# Designing a minibinder against an Escherichia DUF2931 family protein

The target is a DUF2931 family protein from Escherichia, and the starting design is a 91-residue minibinder.

Target sequence: MLAPYDEWYFNFFYPNSLPAKVTYVELLDTDGIYYQFRTLDSTIPVSTTIGQWQENLSGGMTAFNKAKNPPMSIHFCWDSVIDKKVYETWITLAGDVWTLMLTPYPPPGGGSEKYYLRYLLIGLAPEGKVRVWLEKPDKPNIRLTDKQILIETVSGEKMEMCNGR

Starting design: SRSFTALVRYKRGISLVHLKKGEKEVEKVLNLDGKKVKVKLELDDDGVVELELEADGEKLEAERNTVEQSDPDYVEYRLNGVHVVILPMLN

Modelled complex:
């Protein structure tokens, strides 16, 4: 399954007082292209009340965090500074997400060129908590739920990839 | 007819098994992080996708009954640490 665009972008976020760092990402797209990211764009702090997320996160075009076709699987290593732990997360994405990312939308303000939802937002919080959105220009962002994505986070001995990171 | 993908995972190993449009079955033997895993997808005459998963001398047989009903949700199965997610593909 091929995207009508050259690239889409993913951004990682953390609550301002609860920093997280992503150290490695593996990604499999809907055309079976496999990506390894050893260089990543920095995780973005979000000014929020501790333990809460805002639905209006804004990402953008990234220098490194990008791929060609919509994601099927995102597998990554991340550190929670406050937890002093490494987490390993799998995100599996289903067809609702691909439908959203492959749907052409009319541009705001008119014109003939369509735009697409190409910005995946990934929030990282203590206790291995992960939330995912697709960014909308007009907000609110689309919160992806367990009907659209499967999120699995482990740490310690249960990790298969992120040991020794 | 619709196409389907099984995303098959064991430890660090990950593979895709594609049931292409117009195919009635596909069978693959995978090596996932040193484990031999046999995966068979079969589309029956009713449009139901059936999974046969074999690992460590054990077999899981499952009928995919939600793919056409709860579109576009995934369905997952597990056998001996092997994780399979069946994904209906878009046209």

All structures and binding effects described here are computed, not measured.

The binder meets the target with several strands and their adjoining loops. Its T5, I14 and L16 cover a hydrophobic patch formed by target L28, M72 and W90. Binder R9 and R78 form salt bridges with target E152, and binder R12 forms one with target E26. Binder Y74 lies along target I149 and L150 and hydrogen-bonds to the backbone of target D146. Near the binder's C terminus, L87, M89 and L90 gather around W98 on a target helix.

Each design makes substitutions in the reference, meaning the best binder so far, and is compared with it.

## The loop near target D96

With D73G, binding is expected to decrease sharply relative to the reference. Binder D73 sits near target D96, so removing its negative charge might look helpful, yet the variant has no reliable placement on the target. The contacts do not explain this, though the aspartate may help shape its loop.

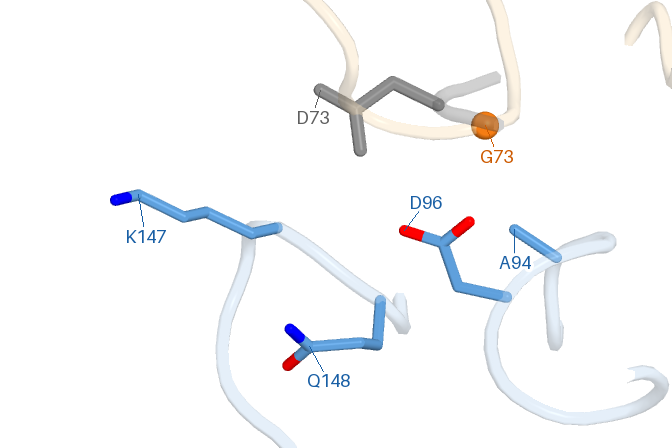
D73G near target A94, D96, K147 and Q148, with the old side chain gray, the new one orange and target residues blue. Only one of the repeated predictions is pictured each time, with dashes for its possible hydrogen bonds; the discussion ignores those that don't recur across predictions.

For R9N with P72R, the predicted call is much weaker binding. Binder R9, on strand 1, rests against target W90 and pairs with E152, while the loop residue P72 makes no lasting contact. The variant's position is uncertain. Asparagine lacks arginine's reach and charge, a plausible cause, but this design cannot separate the substitutions.

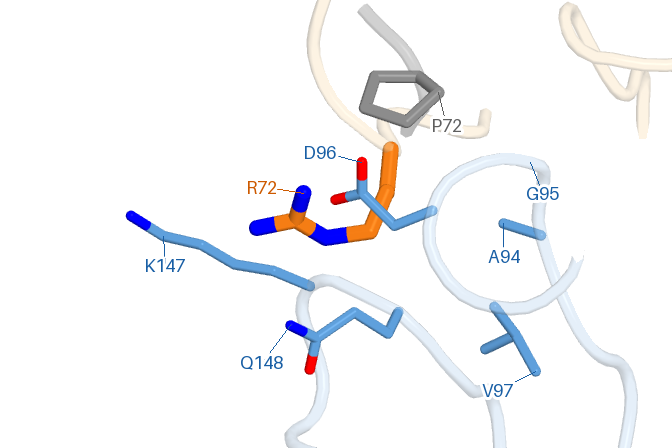
P72R laid onto the earlier pose, near target D96, K147 and Q148.

## Strand 8, strand 1 and the tail

I86V likely makes the binder neither tighter nor looser. Neither side chain at this strand 8 position steadily touches the target, and valine suits a strand as isoleucine does. Binder Y74 gains a hydrogen bond to the backbone of target I149, and binder E76 settles against target L150, without a net benefit. The substitution is not kept.

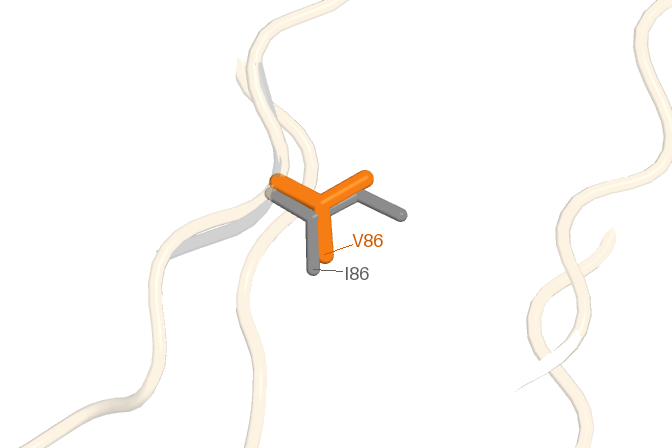
I86V, with no target residue close enough to be drawn.

The computed binding call for L7M with K11V is a large loss. Binder L7 only grazes target L28, M72 and S73, and binder K11 lies against target E160. No dependable complex emerges. Valine gives up a positive charge beside an acidic residue, while methionine is more flexible than leucine, and either could matter.

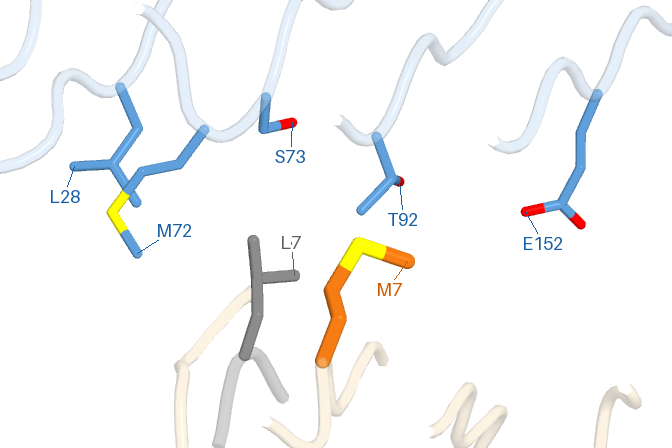
L7M near target L28, M72 and S73.

With P88E introduced, predicted affinity falls steeply. Binder P88, on strand 8, merely brushes target W98, so that contact hardly explains why the variant cannot be placed with confidence. Proline may help position its neighbors L87 and M89, or a negative charge may be unwelcome here.

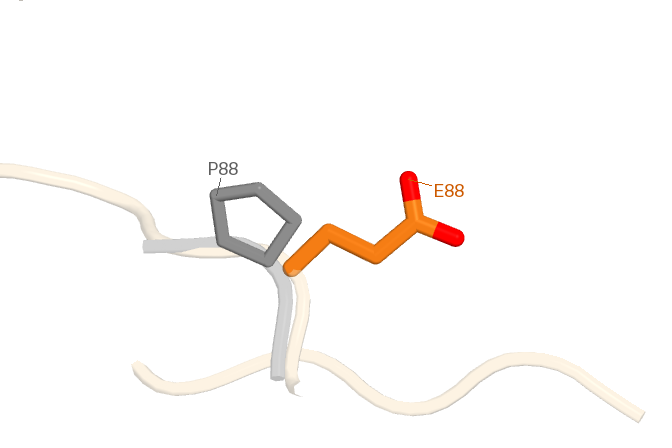
P88E laid onto the earlier pose, with no target residue close enough to be drawn.

With L90W, binding is expected to decrease greatly. Binder L90 nestles among target M1, W98 and T99, and the tryptophan variant has no well-defined binding position. Its large, rigid ring may be more than this spot can accommodate.

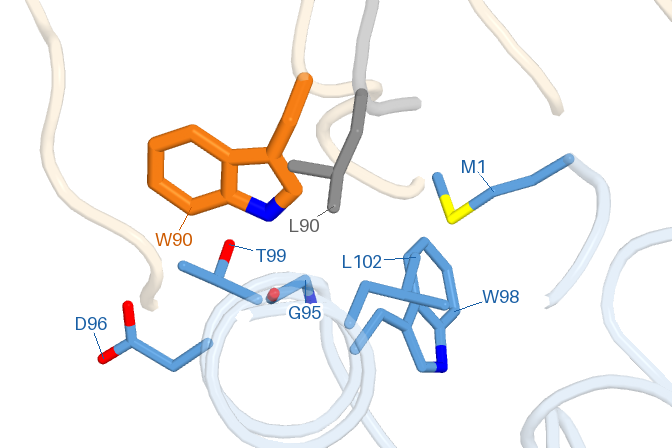
L90W beside target M1, G95, W98 and T99.

## The first two strands and the loop between them

For R12L with I14Y, the predicted call is greatly reduced binding. Binder R12 pairs with target E26 and lies against E160 and M161, while binder I14 covers target L28 and W90. The model cannot settle on a complex. Leucine cannot form the salt bridge and tyrosine adds bulk, so both are suspects.

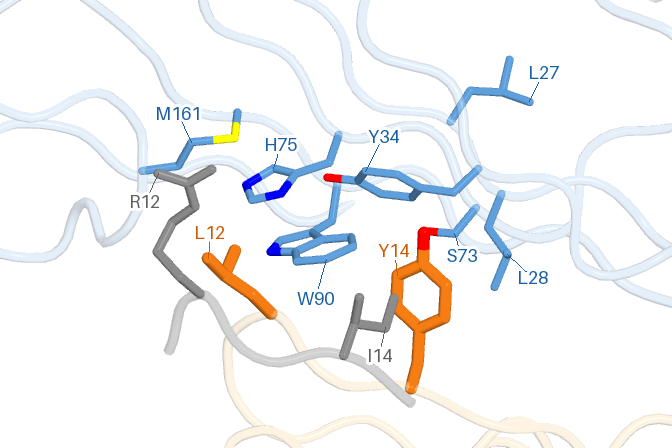
R12L and I14Y near target L28, Y34, W90 and M161.

I14F likely makes the binder much looser. The fit that isoleucine has against target L28 and W90 gives way to an uncertain placement, this time from one substitution. Phenylalanine is also hydrophobic, so shape is the likelier problem: both aromatic residues tried here may be too large, or may disturb strand 2.

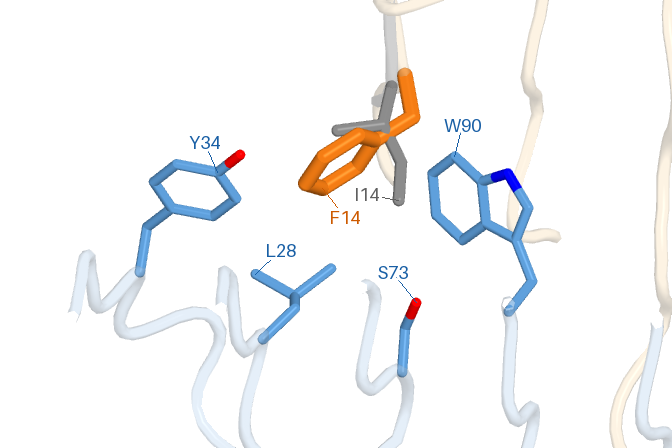
I14F laid onto the earlier pose, near target L28, Y34, S73 and W90.

The computed call for L7F with D73W is a heavy loss. Aromatic rings replace both the binder leucine at the edge of target L28 and M72 and the binder aspartate near target D96. No trustworthy arrangement results. Crowding is possible at either site, although D73G suggests that losing the aspartate could be enough.

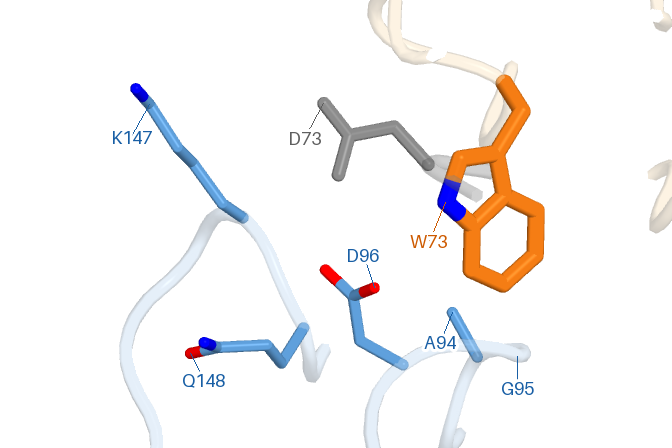
D73W laid onto the earlier pose, near target A94, D96 and K147.

With K11Q and E76V introduced, predicted affinity drops markedly. Binder K11 lies against target E160, and binder E76, on strand 7, just reaches target L150. The variant's placement is unresolved. Glutamine keeps much of lysine's length without its charge, which may matter beside E160, but the valine could equally be responsible.

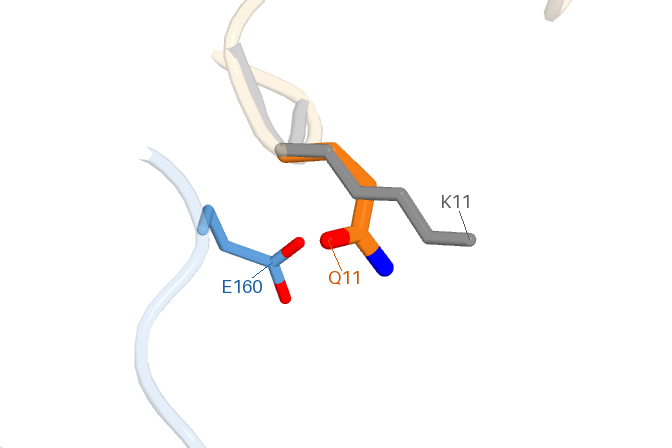
K11Q laid onto the earlier pose, beside target E160.

## The loops and edges of the interface

With D73R and P88K together, binding is expected to decrease sharply. Arginine could in principle pair with target D96, and lysine replaces the proline that skims target W98, but no convincing complex forms. Every design so far that removes binder D73 fares badly, which suggests that the nearby like charge is a poor guide to its role.

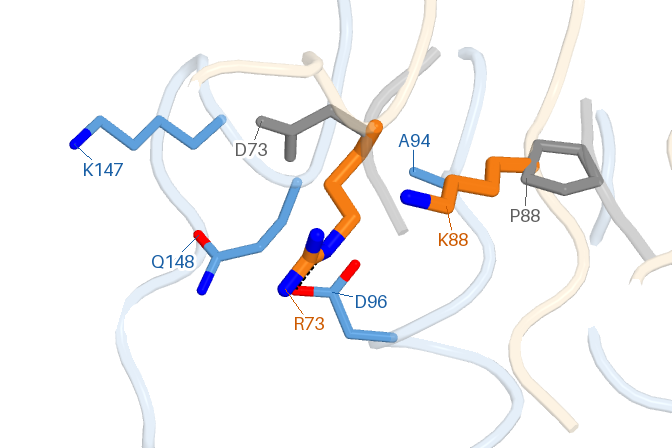
D73R and P88K, with target A94, D96, K147 and Q148.

For Y74F with P88K, the predicted call is reduced binding. Binder F74 still lies on target I149 and L150 and adds A94, but without a hydroxyl it loses the hydrogen bond to the backbone of target D146. Binder K88 brushes target W98 as proline does, so a complex can form without that proline.

Elsewhere, binder L87 loses target A94, and binder E76 meets target L150 while approaching the like-charged E152. The missing hydrogen bond is a reasonable explanation, though it is not isolated.

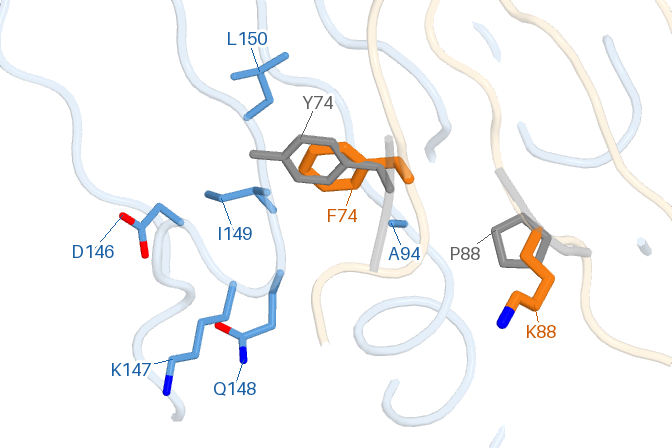
Y74F and P88K, with target A94, D146, I149 and L150.

K11T with L90M likely makes the binder far looser. Threonine shortens and neutralizes the side chain beside target E160, and methionine puts a longer, more flexible chain where leucine meets target M1, W98 and T99. With no reliable model of the complex, the blame cannot be divided.

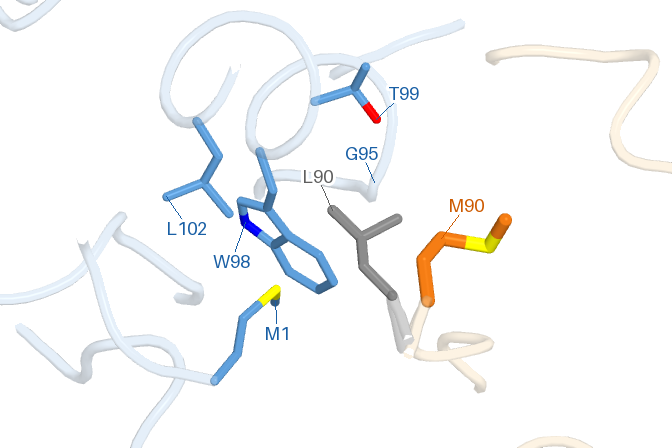
L90M laid onto the earlier pose, near target M1, W98 and T99.

The computed call for K11N with P88V is a large loss. Binder K11 again gives way to a neutral residue beside target E160, valine replaces the proline near target W98, and the placement becomes uncertain. All the K11 variants fare badly, consistent with a useful positive charge, but each carries a second substitution.

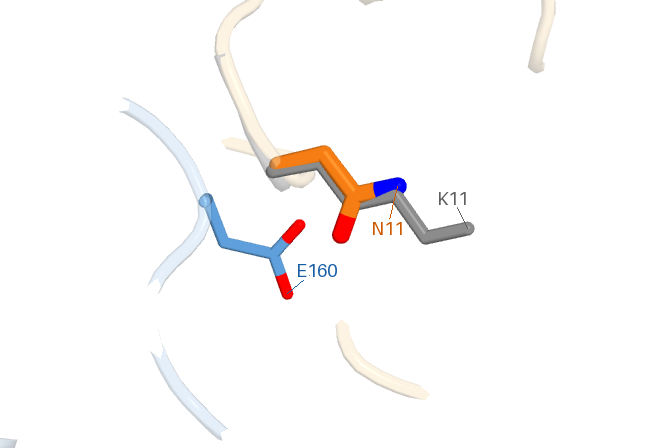
K11N laid onto the earlier pose, beside target E160.

With D71E and P72K introduced, predicted affinity rises. Neither original loop residue steadily touches the target. Now binder E71 grazes target K147, binder K72 rests against target D146 and K147, and the unchanged binder D73 forms a salt bridge with K147. The Y74 bond to target I149 and the E76 contact with target L150 also appear.

Those last contacts accompany I86V without benefit, so the closer engagement of target K147 is the likelier explanation. Removing proline may let the loop adjust, but neither substitution can be credited alone. Both are carried forward in the new reference.

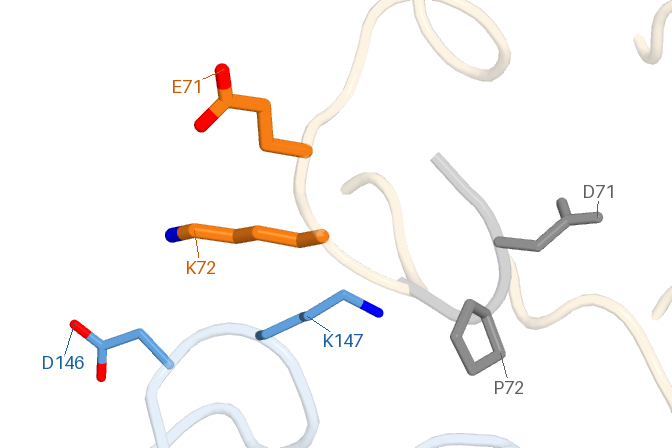
P72K and D71E beside target D146 and K147, with the old binder laid onto the new pose.

## Target W90, E152 and the W98 helix

With R9N alone, binding is expected to decrease greatly relative to the new reference. Binder N9 still touches target W90, but the salt bridge to target E152 disappears, and binder K72 loses target D146. This points to arginine's charge and reach as important. It also suggests that R9N could account for the earlier loss alongside P72R.

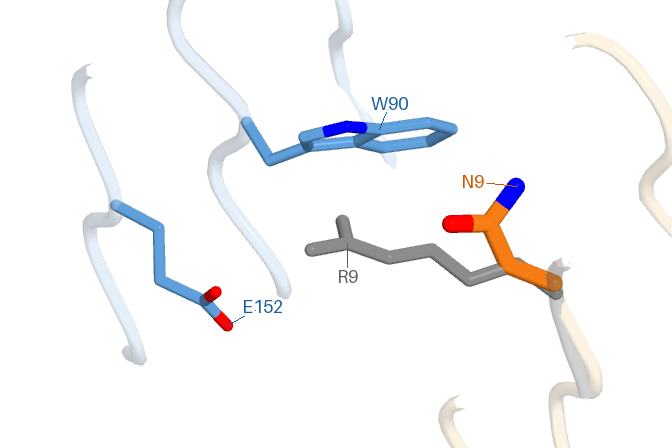
R9N beside target W90 and E152.

For L90P, the predicted call is enhanced binding. In the reference, binder L90 touches target M1, G95 and W98. Proline keeps M1 and W98 but gives up G95, and binder K72 loses target D146. These contacts do not explain the gain. A compact ring that stiffens the tail may suit this spot, which would fit the poor results with the larger tryptophan and methionine. L90P is kept.

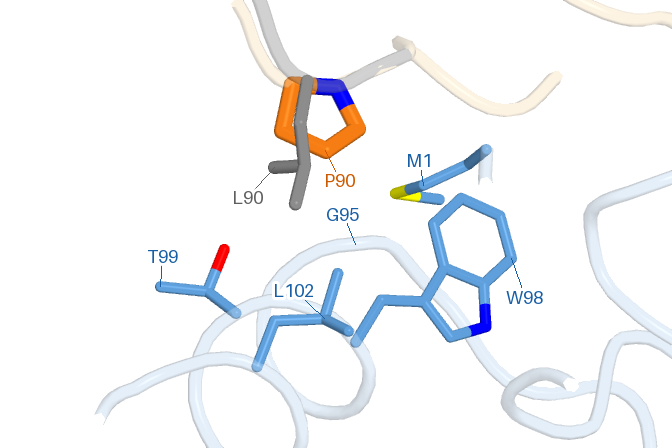
L90P beside target M1, G95, W98 and T99.

## The complete interface

The best design carries D71E, P72K and L90P. It is predicted to bind far better than the start, with a confidently modeled interface.

Final design: SRSFTALVRYKRGISLVHLKKGEKEVEKVLNLDGKKVKVKLELDDDGVVELELEADGEKLEAERNTVEQSEKDYVEYRLNGVHVVILPMPN

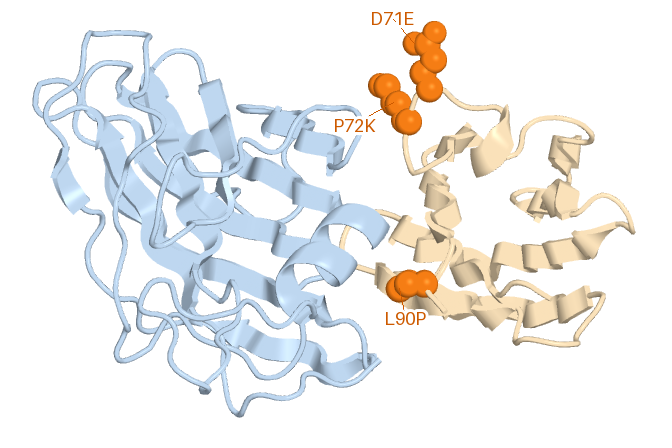
The final complex, with the target pale blue, the binder pale orange and the side chains that differ from the start as orange spheres.

The predictions favor positive side chains facing the target's acidic residues. The evidence is clearest for binder R9, which joins R78 in pairing with target E152. Binder R12 at target E26 and K11 at target E160 also seem worth keeping, though they are only changed alongside other substitutions.

Over target L28 and M72, the favored design uses aliphatic residues at binder positions 7, 14 and 16, with T5 alongside. At target residues 146 to 150, it uses a loop with glutamate at 71, lysine at 72, an aspartate at 73 that pairs with target K147, and a tyrosine at 74 that combines hydrophobic contact with hydrogen bonds to the target backbone. Around target T92 and W98, it keeps binder V85, L87 and M89 and places a compact proline at 90.

The predictions argue against aromatic bulk at binder positions 14 and 90, glutamate at 88, trading R9 for a short neutral residue, and removing D73 merely because a like charge sits nearby.